Mutating a minibinder against the anti-sigma B factor RsbW

Target, RsbW from unclassified Actinomycetota (possibly one domain of it): MDDYVKIDIPAKAEFVSLGRLALSGLLRSRGGYSEDALDDLKLALTEACSNSVRHAYDHDEGQVHLEFTVHSDRVTLLIRDEGGGFHEEDDDCPECRGFDGLHLAEGGMGMSIIRAVVDGFDLQKPNGGGTVLILTKHRDL

Starting binder, 72 residues: MSERERERRERRKERFREVKEEMAKQFGVPESVAEEMYIEIIDSIGDQLGLTDDEMDRLADAFIEAWKAEQQ

Predicted starting complex, target first:
């Protein structure tokens, strides 16, 4: 009963809008989300993909993997990249030991923006590298 | 391929015609490449969801609406 869609886009800034188009088009075709909810989801997707683009390799071979799951009462976005993995930091460096000292991909205003506009937020850092972000937004119509 | 499928594909291409120049400019690619990206995304979604022809038409229309909303 749930709709499940996978979409891969190049990890380049100009292709983030393609991800937004796919998400918005899918949800518009199913109904259940106001323009405000779609704007929130597009903003969250944009910030999430921008984080993944910053993790792209110099050779532009990376992709951002998007998985949209449309449930009866909510949508879940999974945004995954295979960018740089965790790097161990010197534990004696206080500046290195903040969020960056734990190799968190989060930082700055992007993650705060995402958390402000979604209902669920889960960030994972697989041991093999990359980042997985899982976002949830409830239907409002 | 059935006659209805050909008509549906032509309707998708016709609707994309309205936006393909602008999409090509945004992505920095020829219009034929932008058209292929649009059709591949819609076809991929339809295949993954097992959409009917009518549902594919609605999805294509929804994509055009989504693109136009981005231009605001």
């Amino acid at each position: 009963m749930d709709d499940y869609v996978k979409i891969d886009i190049p990890a380049k800034a100009e292709f983030v809008s393609l991800g937004r188009l796919a998400l918005s088009g899918l949800l518009r075709s199913r109904g259940g989300y106001s323009e405000d909810a779609l704007d929130d989801l597009k903003l969250a997707l944009t910030e999430a993909c921008s984080n993944s683009v910053r993790h792209a390799y110099d050779h532009d071979e990376g992709q951002v993997h998007l998985e949209f799951t449309v449930h009866s009462d909510r949508v879940t976005l999974l945004i995954r990249d295979e960018g740089g993995g965790f790097h161990e930091e010197d534990d004696d460096c206080p500046e290195c030991r903040g969020f960056d000292g734990l190799h968190l991909a989060e930082g700055g205003m992007g993650m705060s923006i995402i958390r402000a506009v979604v209902d669920g937020f889960d960030l994972q850092k697989p041991n093999g590298g990359g980042t997985v972000l899982i976002l949830t937004k409830h239907r409002d119509l | 391929m059935s006659e209805r499928e050909r008509e549906r594909r032509e309707r998708r291409k016709e609707r994309f015609r309205e936006v393909k120049e602008e999409m090509a400019k945004q992505f920095g690619v020829p219009e034929s490449v932008a058209e292929e990206m649009y059709i591949e995304i819609i076809d991929s979604i339809g295949d993954q969801l097992g959409l009917t022809d009518d549902e594919m038409d609605r999805l294509a229309d929804a994509f055009i609406e989504a693109w136009k909303a981005e231009q605001q």

The site combined a helical face of the target, mainly E14 to R30, with a strand running from D3 to I7. The binder's second helix set Q26 and F27 near target E14, S17 and L18. Its third helix laid M37 and I41 against F15 and L18, then reached the strand with I45, Q48 and L49. Its fourth helix covered target L21 to S29 with A62, F63 and A66, and ended with E70 salt-bridged to R20 and K42.

All structures and changes in binding here were computed, not measured. A script chose the mutations, and each round was built on and compared with the baseline, meaning the best design up to then.

Round 1 changed R to E at position 4, L to G at 49, I to H at 64 and E to M at 70. Introduced together, these were a large predicted setback for binding. The variant could not be placed reliably on the target, so any explanation rests on the old contacts. Glycine removed the side chain that had met target D3 and V5, and methionine could not replace the charge pairing with R20 and K42. Binder positions 4 and 64 had no lasting contact to lose.

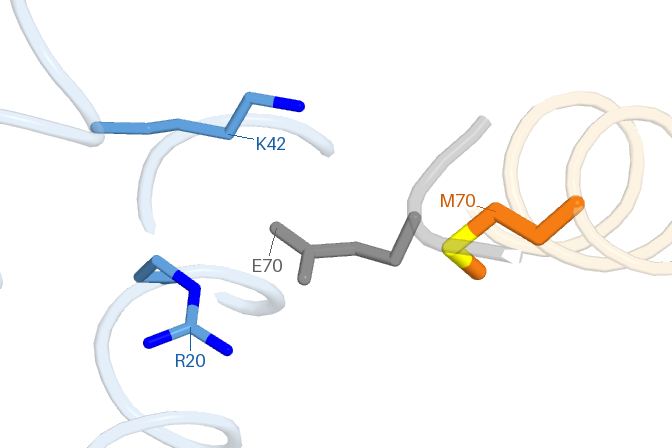
E to M at position 70 near target R20 and K42, with the variant overlaid on the earlier pose; in close-ups, old side chains are gray, new ones orange and target residues blue. Here and below, any dashes link polar atoms that lie close in one sampled model; some don't hold up in repeat predictions, and the text doesn't count them.

Round 2 tried P to S at position 30, Q to N at 48, A to F at 62 and E to M at 70. This variant's predicted affinity sank far below the baseline, and its placement was uncertain. Binder Q48 had hydrogen-bonded to the backbone of target K6, which the shorter asparagine may not reach. The E70 charge was also gone again, so no single mutation could be blamed.

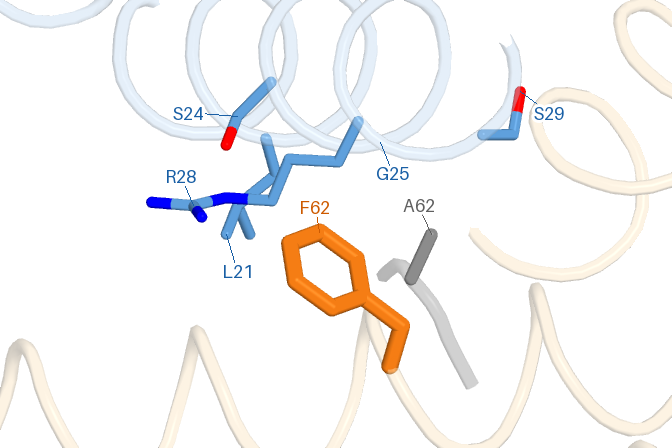
A to F at position 62, with target L21, S24, G25, R28 and S29.

Round 3 made Q to K at position 26, L to A at 49 and A to K at 69. Per the model, binding moved sharply downward. Binder K26 lost the hydrogen bond to S17. A49 kept D3 and made a backbone hydrogen bond to R30, but let go of V5. K69 paired with target E35 while sitting close to the like-charged R28. Elsewhere the binder gained contacts with F15, A22 and R30, but its fourth helix lost some with S24, G25 and S29. The gains apparently did not cover the losses.

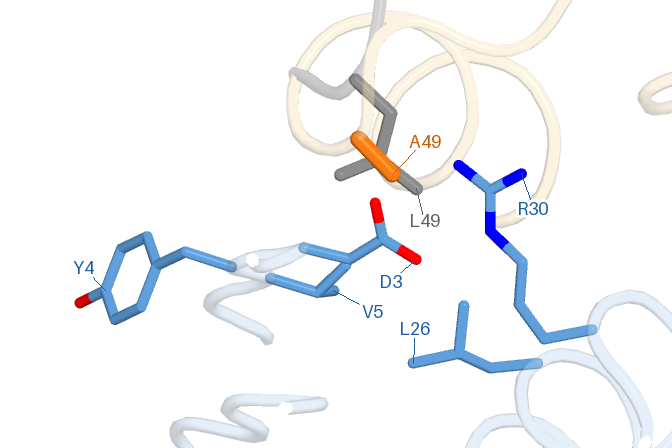
L to A at position 49, with target D3, V5 and R30.

Round 4 changed only A to V at position 66. In this binder, that greatly reduced predicted binding. The alanine had rested against target S24, and with valine no dependable complex emerged. Valine branches right beside the backbone and suits helices less well than alanine, so it may have crowded a close approach or disturbed the fourth helix.

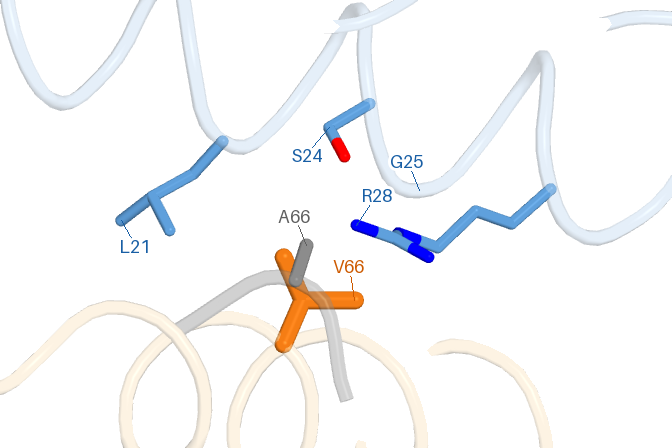
A to V at position 66, with target L21, S24, G25 and R28.

Round 5 combined R to E at position 58, L to Y at 59 and A to G at 69. The expected effect on affinity was strongly detrimental, and the model found no convincing arrangement. The original residues had only grazed the target, around G25 to S29, so lost contacts explain little. A bulky tyrosine or a helix-loosening glycine might have been responsible.

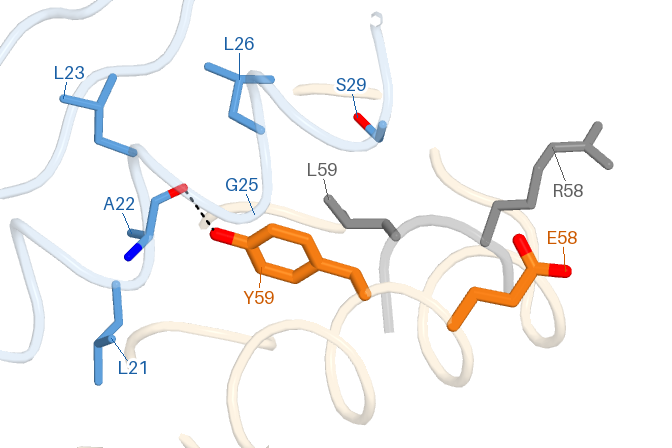
L to Y at position 59 and R to E at 58, with target G25, L26 and S29.

Round 6 brought M to R at position 37, Q to N at 48, A to S at 62 and I to Y at 64. Together they were a major setback for modelled binding and left the binder's position unresolved. A charged arginine replaced the methionine beside target F15, the side chain reaching K6 was shortened, and a hydroxyl was added facing G25. Any of these could have contributed.

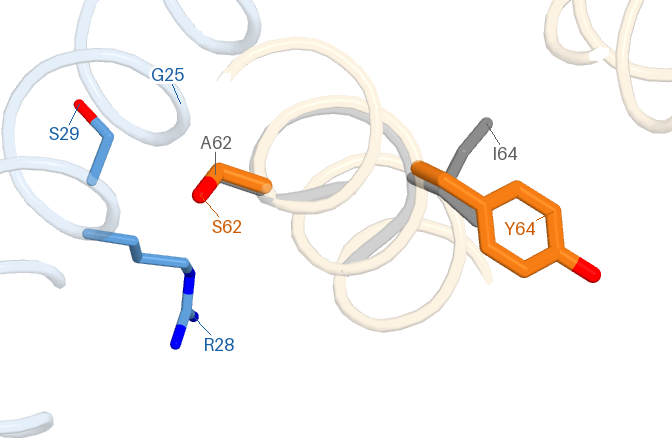
A to S at position 62 and I to Y at 64, with target G25, R28 and S29.

Round 7 tested A to F at position 62 alone. The variant's predicted affinity fell well below the baseline. The ring met the same target residues as the alanine had, G25, R28 and S29, but binder F63 lost G25 and binder F27 lost E14. This suggests that, in this design, accommodating the ring shifted the binder at a cost elsewhere.

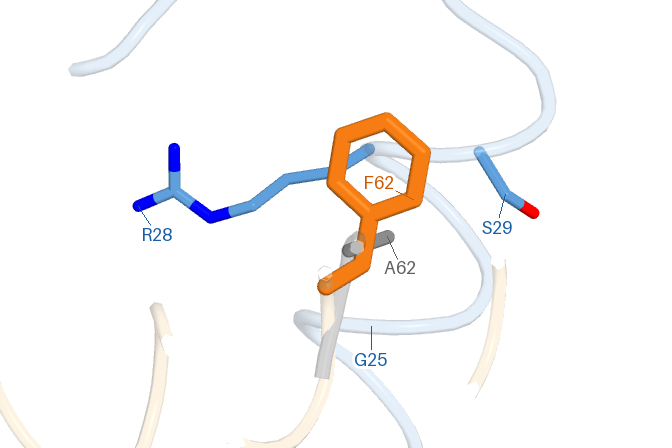
A to F at position 62, with target G25, R28 and S29.

Round 8 changed E to Y at position 65. Per the model, binding moved downward, plainly but less steeply than in the earlier rounds. The glutamate had only brushed target R28, whereas tyrosine lay against it. More contact did not help, perhaps because a negative charge near that arginine was worth more than a ring.

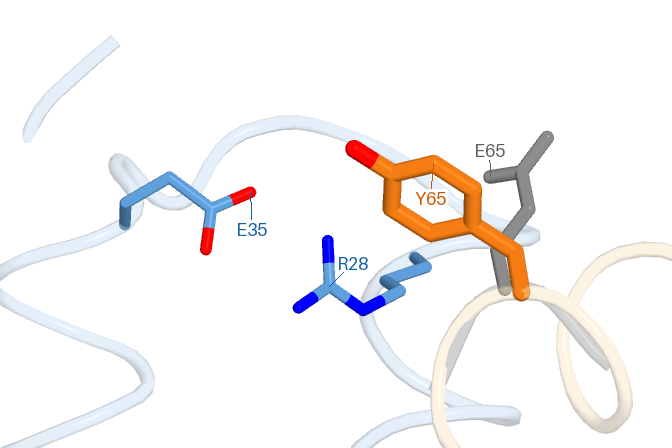
E to Y at position 65, with target R28 and E35.

Round 9 made F to Y at position 27, A to L at 34 and M to G at 37. In this binder, the trio boosted predicted binding. Binder L34 reached target F15 and L18, which the alanine had not. G37 gave up F15 and only skimmed L18, while Y27 kept neither of the phenylalanine's contacts with E14 and L18. The binder also lost its Q26 hydrogen bond to S17 and its A62 contact with G25. Leucine may have taken over the hydrophobic patch to good effect, though it was not tested alone. All three mutations entered the baseline.

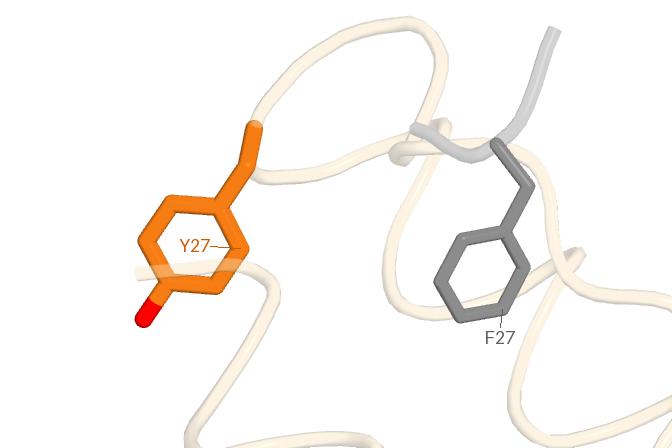
F to Y at position 27, with the old binder overlaid on the new pose and no target residue near enough to draw.

Round 10 changed Y to L at position 38. The expected effect on affinity was beneficial. Tyrosine had touched target L18 and L21, and leucine kept only L18. Around it, binder Y27 gained S17, V29 gained E14 and V33 gained F15, while L34 lost F15, A62 lost R28 and E70 lost its salt bridge to K42. A smaller, still hydrophobic side chain probably let this part of the binder settle more comfortably. L38 was carried forward.

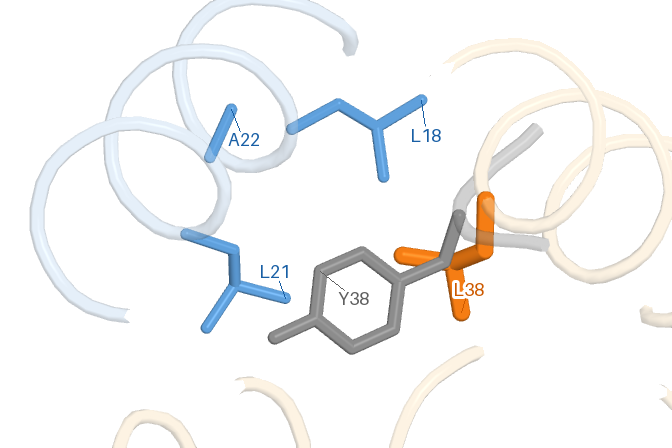
Y to L at position 38, with target L18, L21 and A22.

Round 11 tried V to T at position 29, L to I at 38, Q to Y at 48 and A to N at 69. Introduced into the updated baseline, they were a severe predicted setback, with no trustworthy binding geometry. Tyrosine removed the amide that had bonded to target K6, and isoleucine changed the shape presented to L18. Their effects could not be separated from the other two.

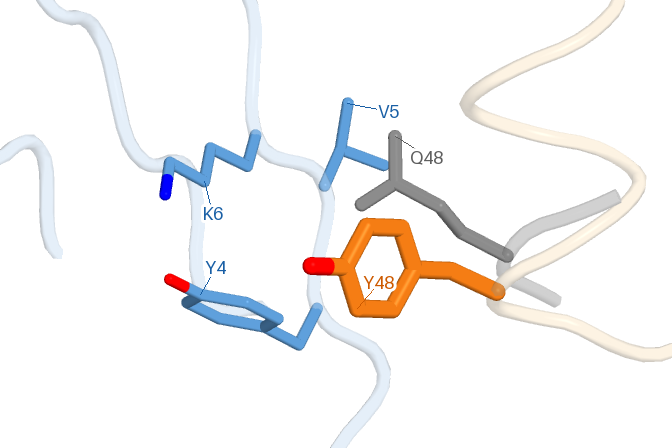
Q to Y at position 48, with target Y4, V5 and K6.

Round 12 combined L to V at position 51, A to K at 62, A to V at 66 and E to L at 70. Predicted affinity dropped far below the baseline, and the binder could not be positioned with confidence. V66 had already been costly alone. In addition, lysine put a positive charge near target R28, and leucine removed the salt bridge to R20.

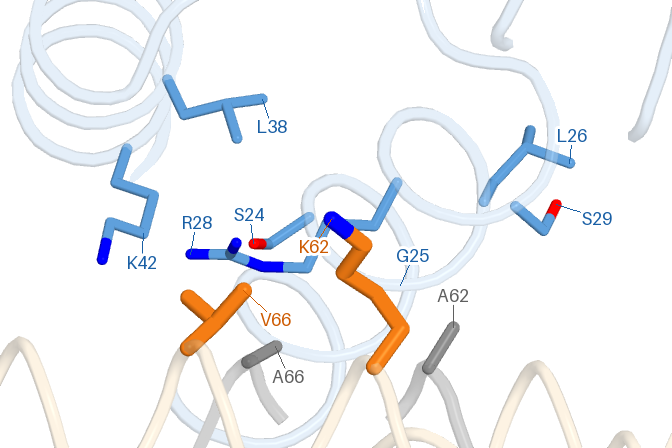
A to K at position 62 and A to V at 66, overlaid on the earlier pose, with target S24, G25, R28 and S29.

Round 13 made L to I at position 34, I to M at 45, L to I at 59 and F to Y at 63. Per the model, binding moved steeply downward, and no clear complex formed. The mutations look conservative, but binder I45 had fitted against target V5 and I7, and F63 against L21, A22 and G25. A more flexible chain at the first spot, or a buried hydroxyl at the second, might have spoiled the fit.

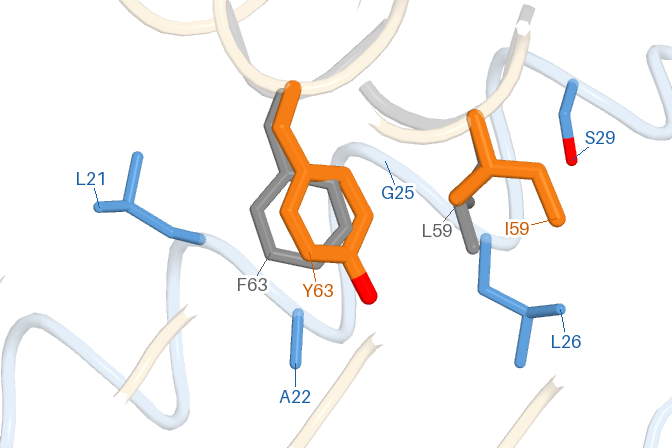
F to Y at position 63 and L to I at 59, with target L21, A22, G25 and L26.

Round 14 changed L to I at position 34, Q to N at 48, L to Q at 49 and L to I at 59. In this binder, the set greatly reduced computed binding and left the docking uncertain. Binder positions 34 and 59 had made only light contact, but 48 and 49 both met target V5. Shortening one and making the other polar plausibly weakened the hold on the strand.

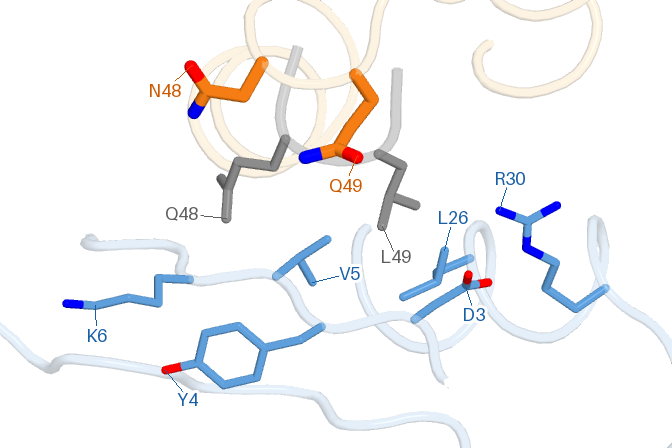
L to Q at position 49 and Q to N at 48, overlaid on the earlier pose, with target D3, V5 and K6.

Round 15 tried L to A at position 38, L to F at 51, F to I at 63 and E to Q at 65. The expected effect on affinity was heavily detrimental. Binder A38 only grazed target L18 and L21, I63 only grazed L21 and G25, and Q65 drifted from R28. New contacts, from F51 to R30 and from other binder residues to L18, A22 and R28, did not compensate. Shrinking two hydrophobic side chains probably left the middle of the interface underfilled.

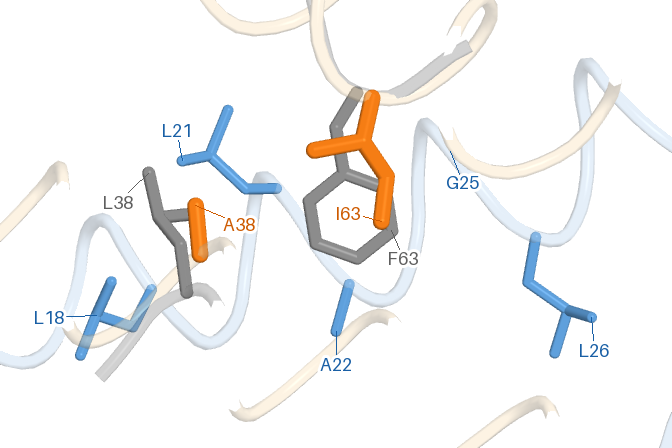
F to I at position 63 and L to A at 38, with target L18, L21, A22 and G25.

Round 16 brought Y to I at position 27, L to Y at 49, F to L at 63 and E to D at 65. These were another large setback for predicted binding, without a reliable structure to inspect. The binder had lost the rings that met target S17 and the L21 to G25 surface, and gained one beside D3 and V5. Which mattered most was unclear.

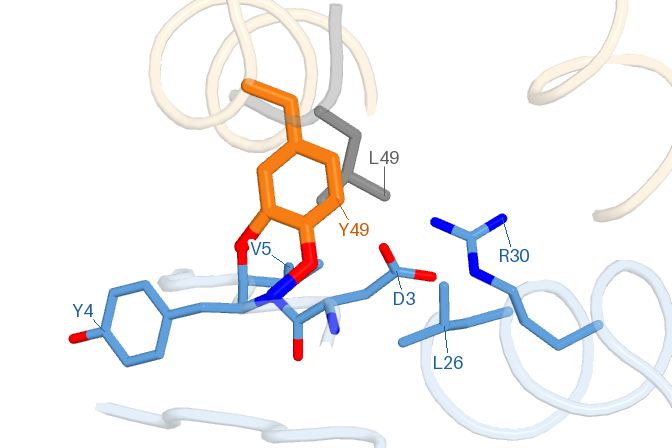
L to Y at position 49, with target D3, V5 and R30.

Round 17 combined Q to N at position 48, L to F at 49, E to D at 65 and E to M at 70. The variant's modelled affinity ended far below the baseline, and its orientation on the target was doubtful. It altered both the strand contacts and the charge pairing with target R20, so opposite ends of the interface may have suffered at once.

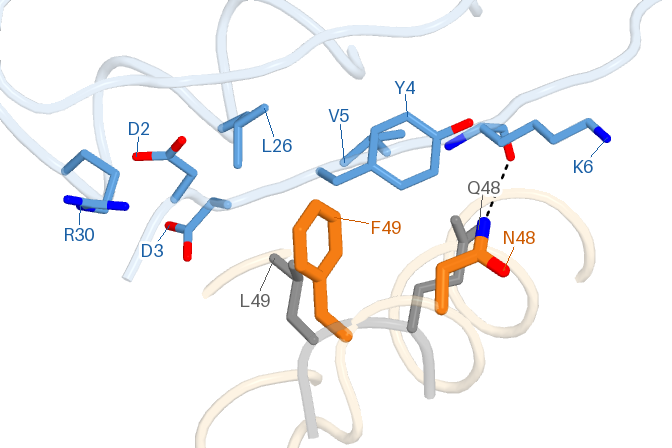
L to F at position 49 and Q to N at 48, with target D3, V5 and K6.

Round 18 made K to E at position 25, V to I at 29, S to E at 32 and A to F at 62. Per the model, binding moved upward. Binder F62 lay against target G25 and S29 and added R28, while I29 kept the contact with E14. Neither new glutamate touched the target consistently. F62 had been costly alone in the starting design, so its effect seems to depend on its surroundings, whether the mutations kept from rounds 9 and 10 or its companions here. None of the four could be credited individually, and all were kept.

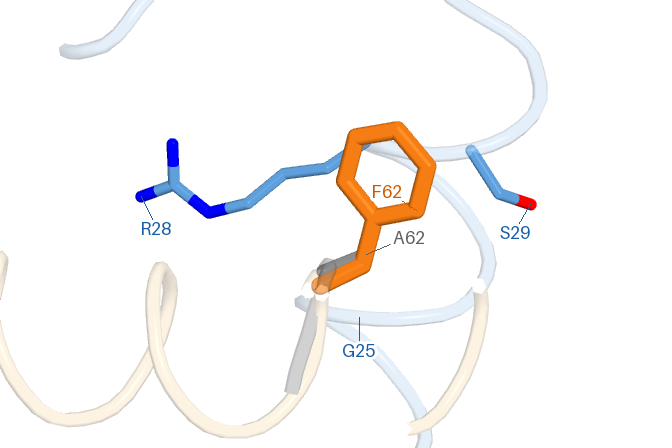
A to F at position 62, with target G25, R28 and S29.

That variant was the best overall, with a confidently modelled interface and predicted binding far better than at the start. Its new residues were E25, Y27, I29, E32, L34, G37, L38 and F62.

Final binder: MSERERERRERRKERFREVKEEMAEQYGIPEEVLEEGLIEIIDSIGDQLGLTDDEMDRLADFFIEAWKAEQQ

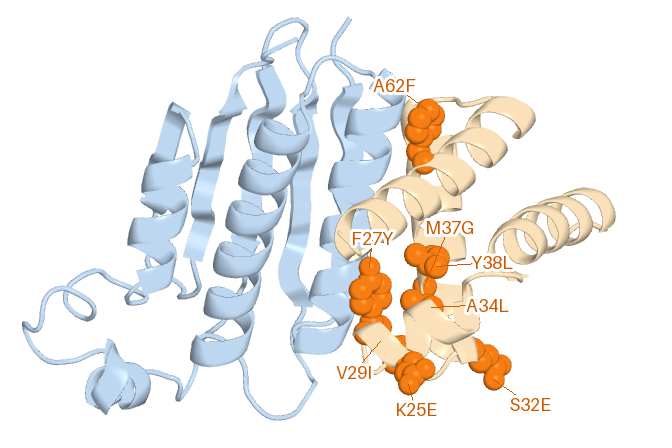
The whole final complex, with the target pale blue, the binder pale orange and side chains that differ from the start as orange spheres.

For this target, the predictions favor hydrophobic cover of F15, L18 and I7, supplied by binder V33, L38 and I41, with Y27 against S17 and L21 and I29 against E14. Leucine beat tyrosine at position 38 in a direct comparison. Along the target's strand, they favor I45 and L49 against V5, and Q48 reaching the backbone of K6. On the fourth helix, they favor F63 over target A22 and G25, a small alanine at 66 against S24, and glutamates at 65 and 70 facing R28 and R20.

The clearest things to avoid, on these predictions, are valine at binder position 66 and tyrosine at 65, each unfavorable alone. Every variant that replaced Q48, L49, F63 or E70 also fared badly, although always alongside other mutations, so the case for keeping them is less direct. Phenylalanine at 62 belongs in the best design, but the predictions support it only in combination with other changes.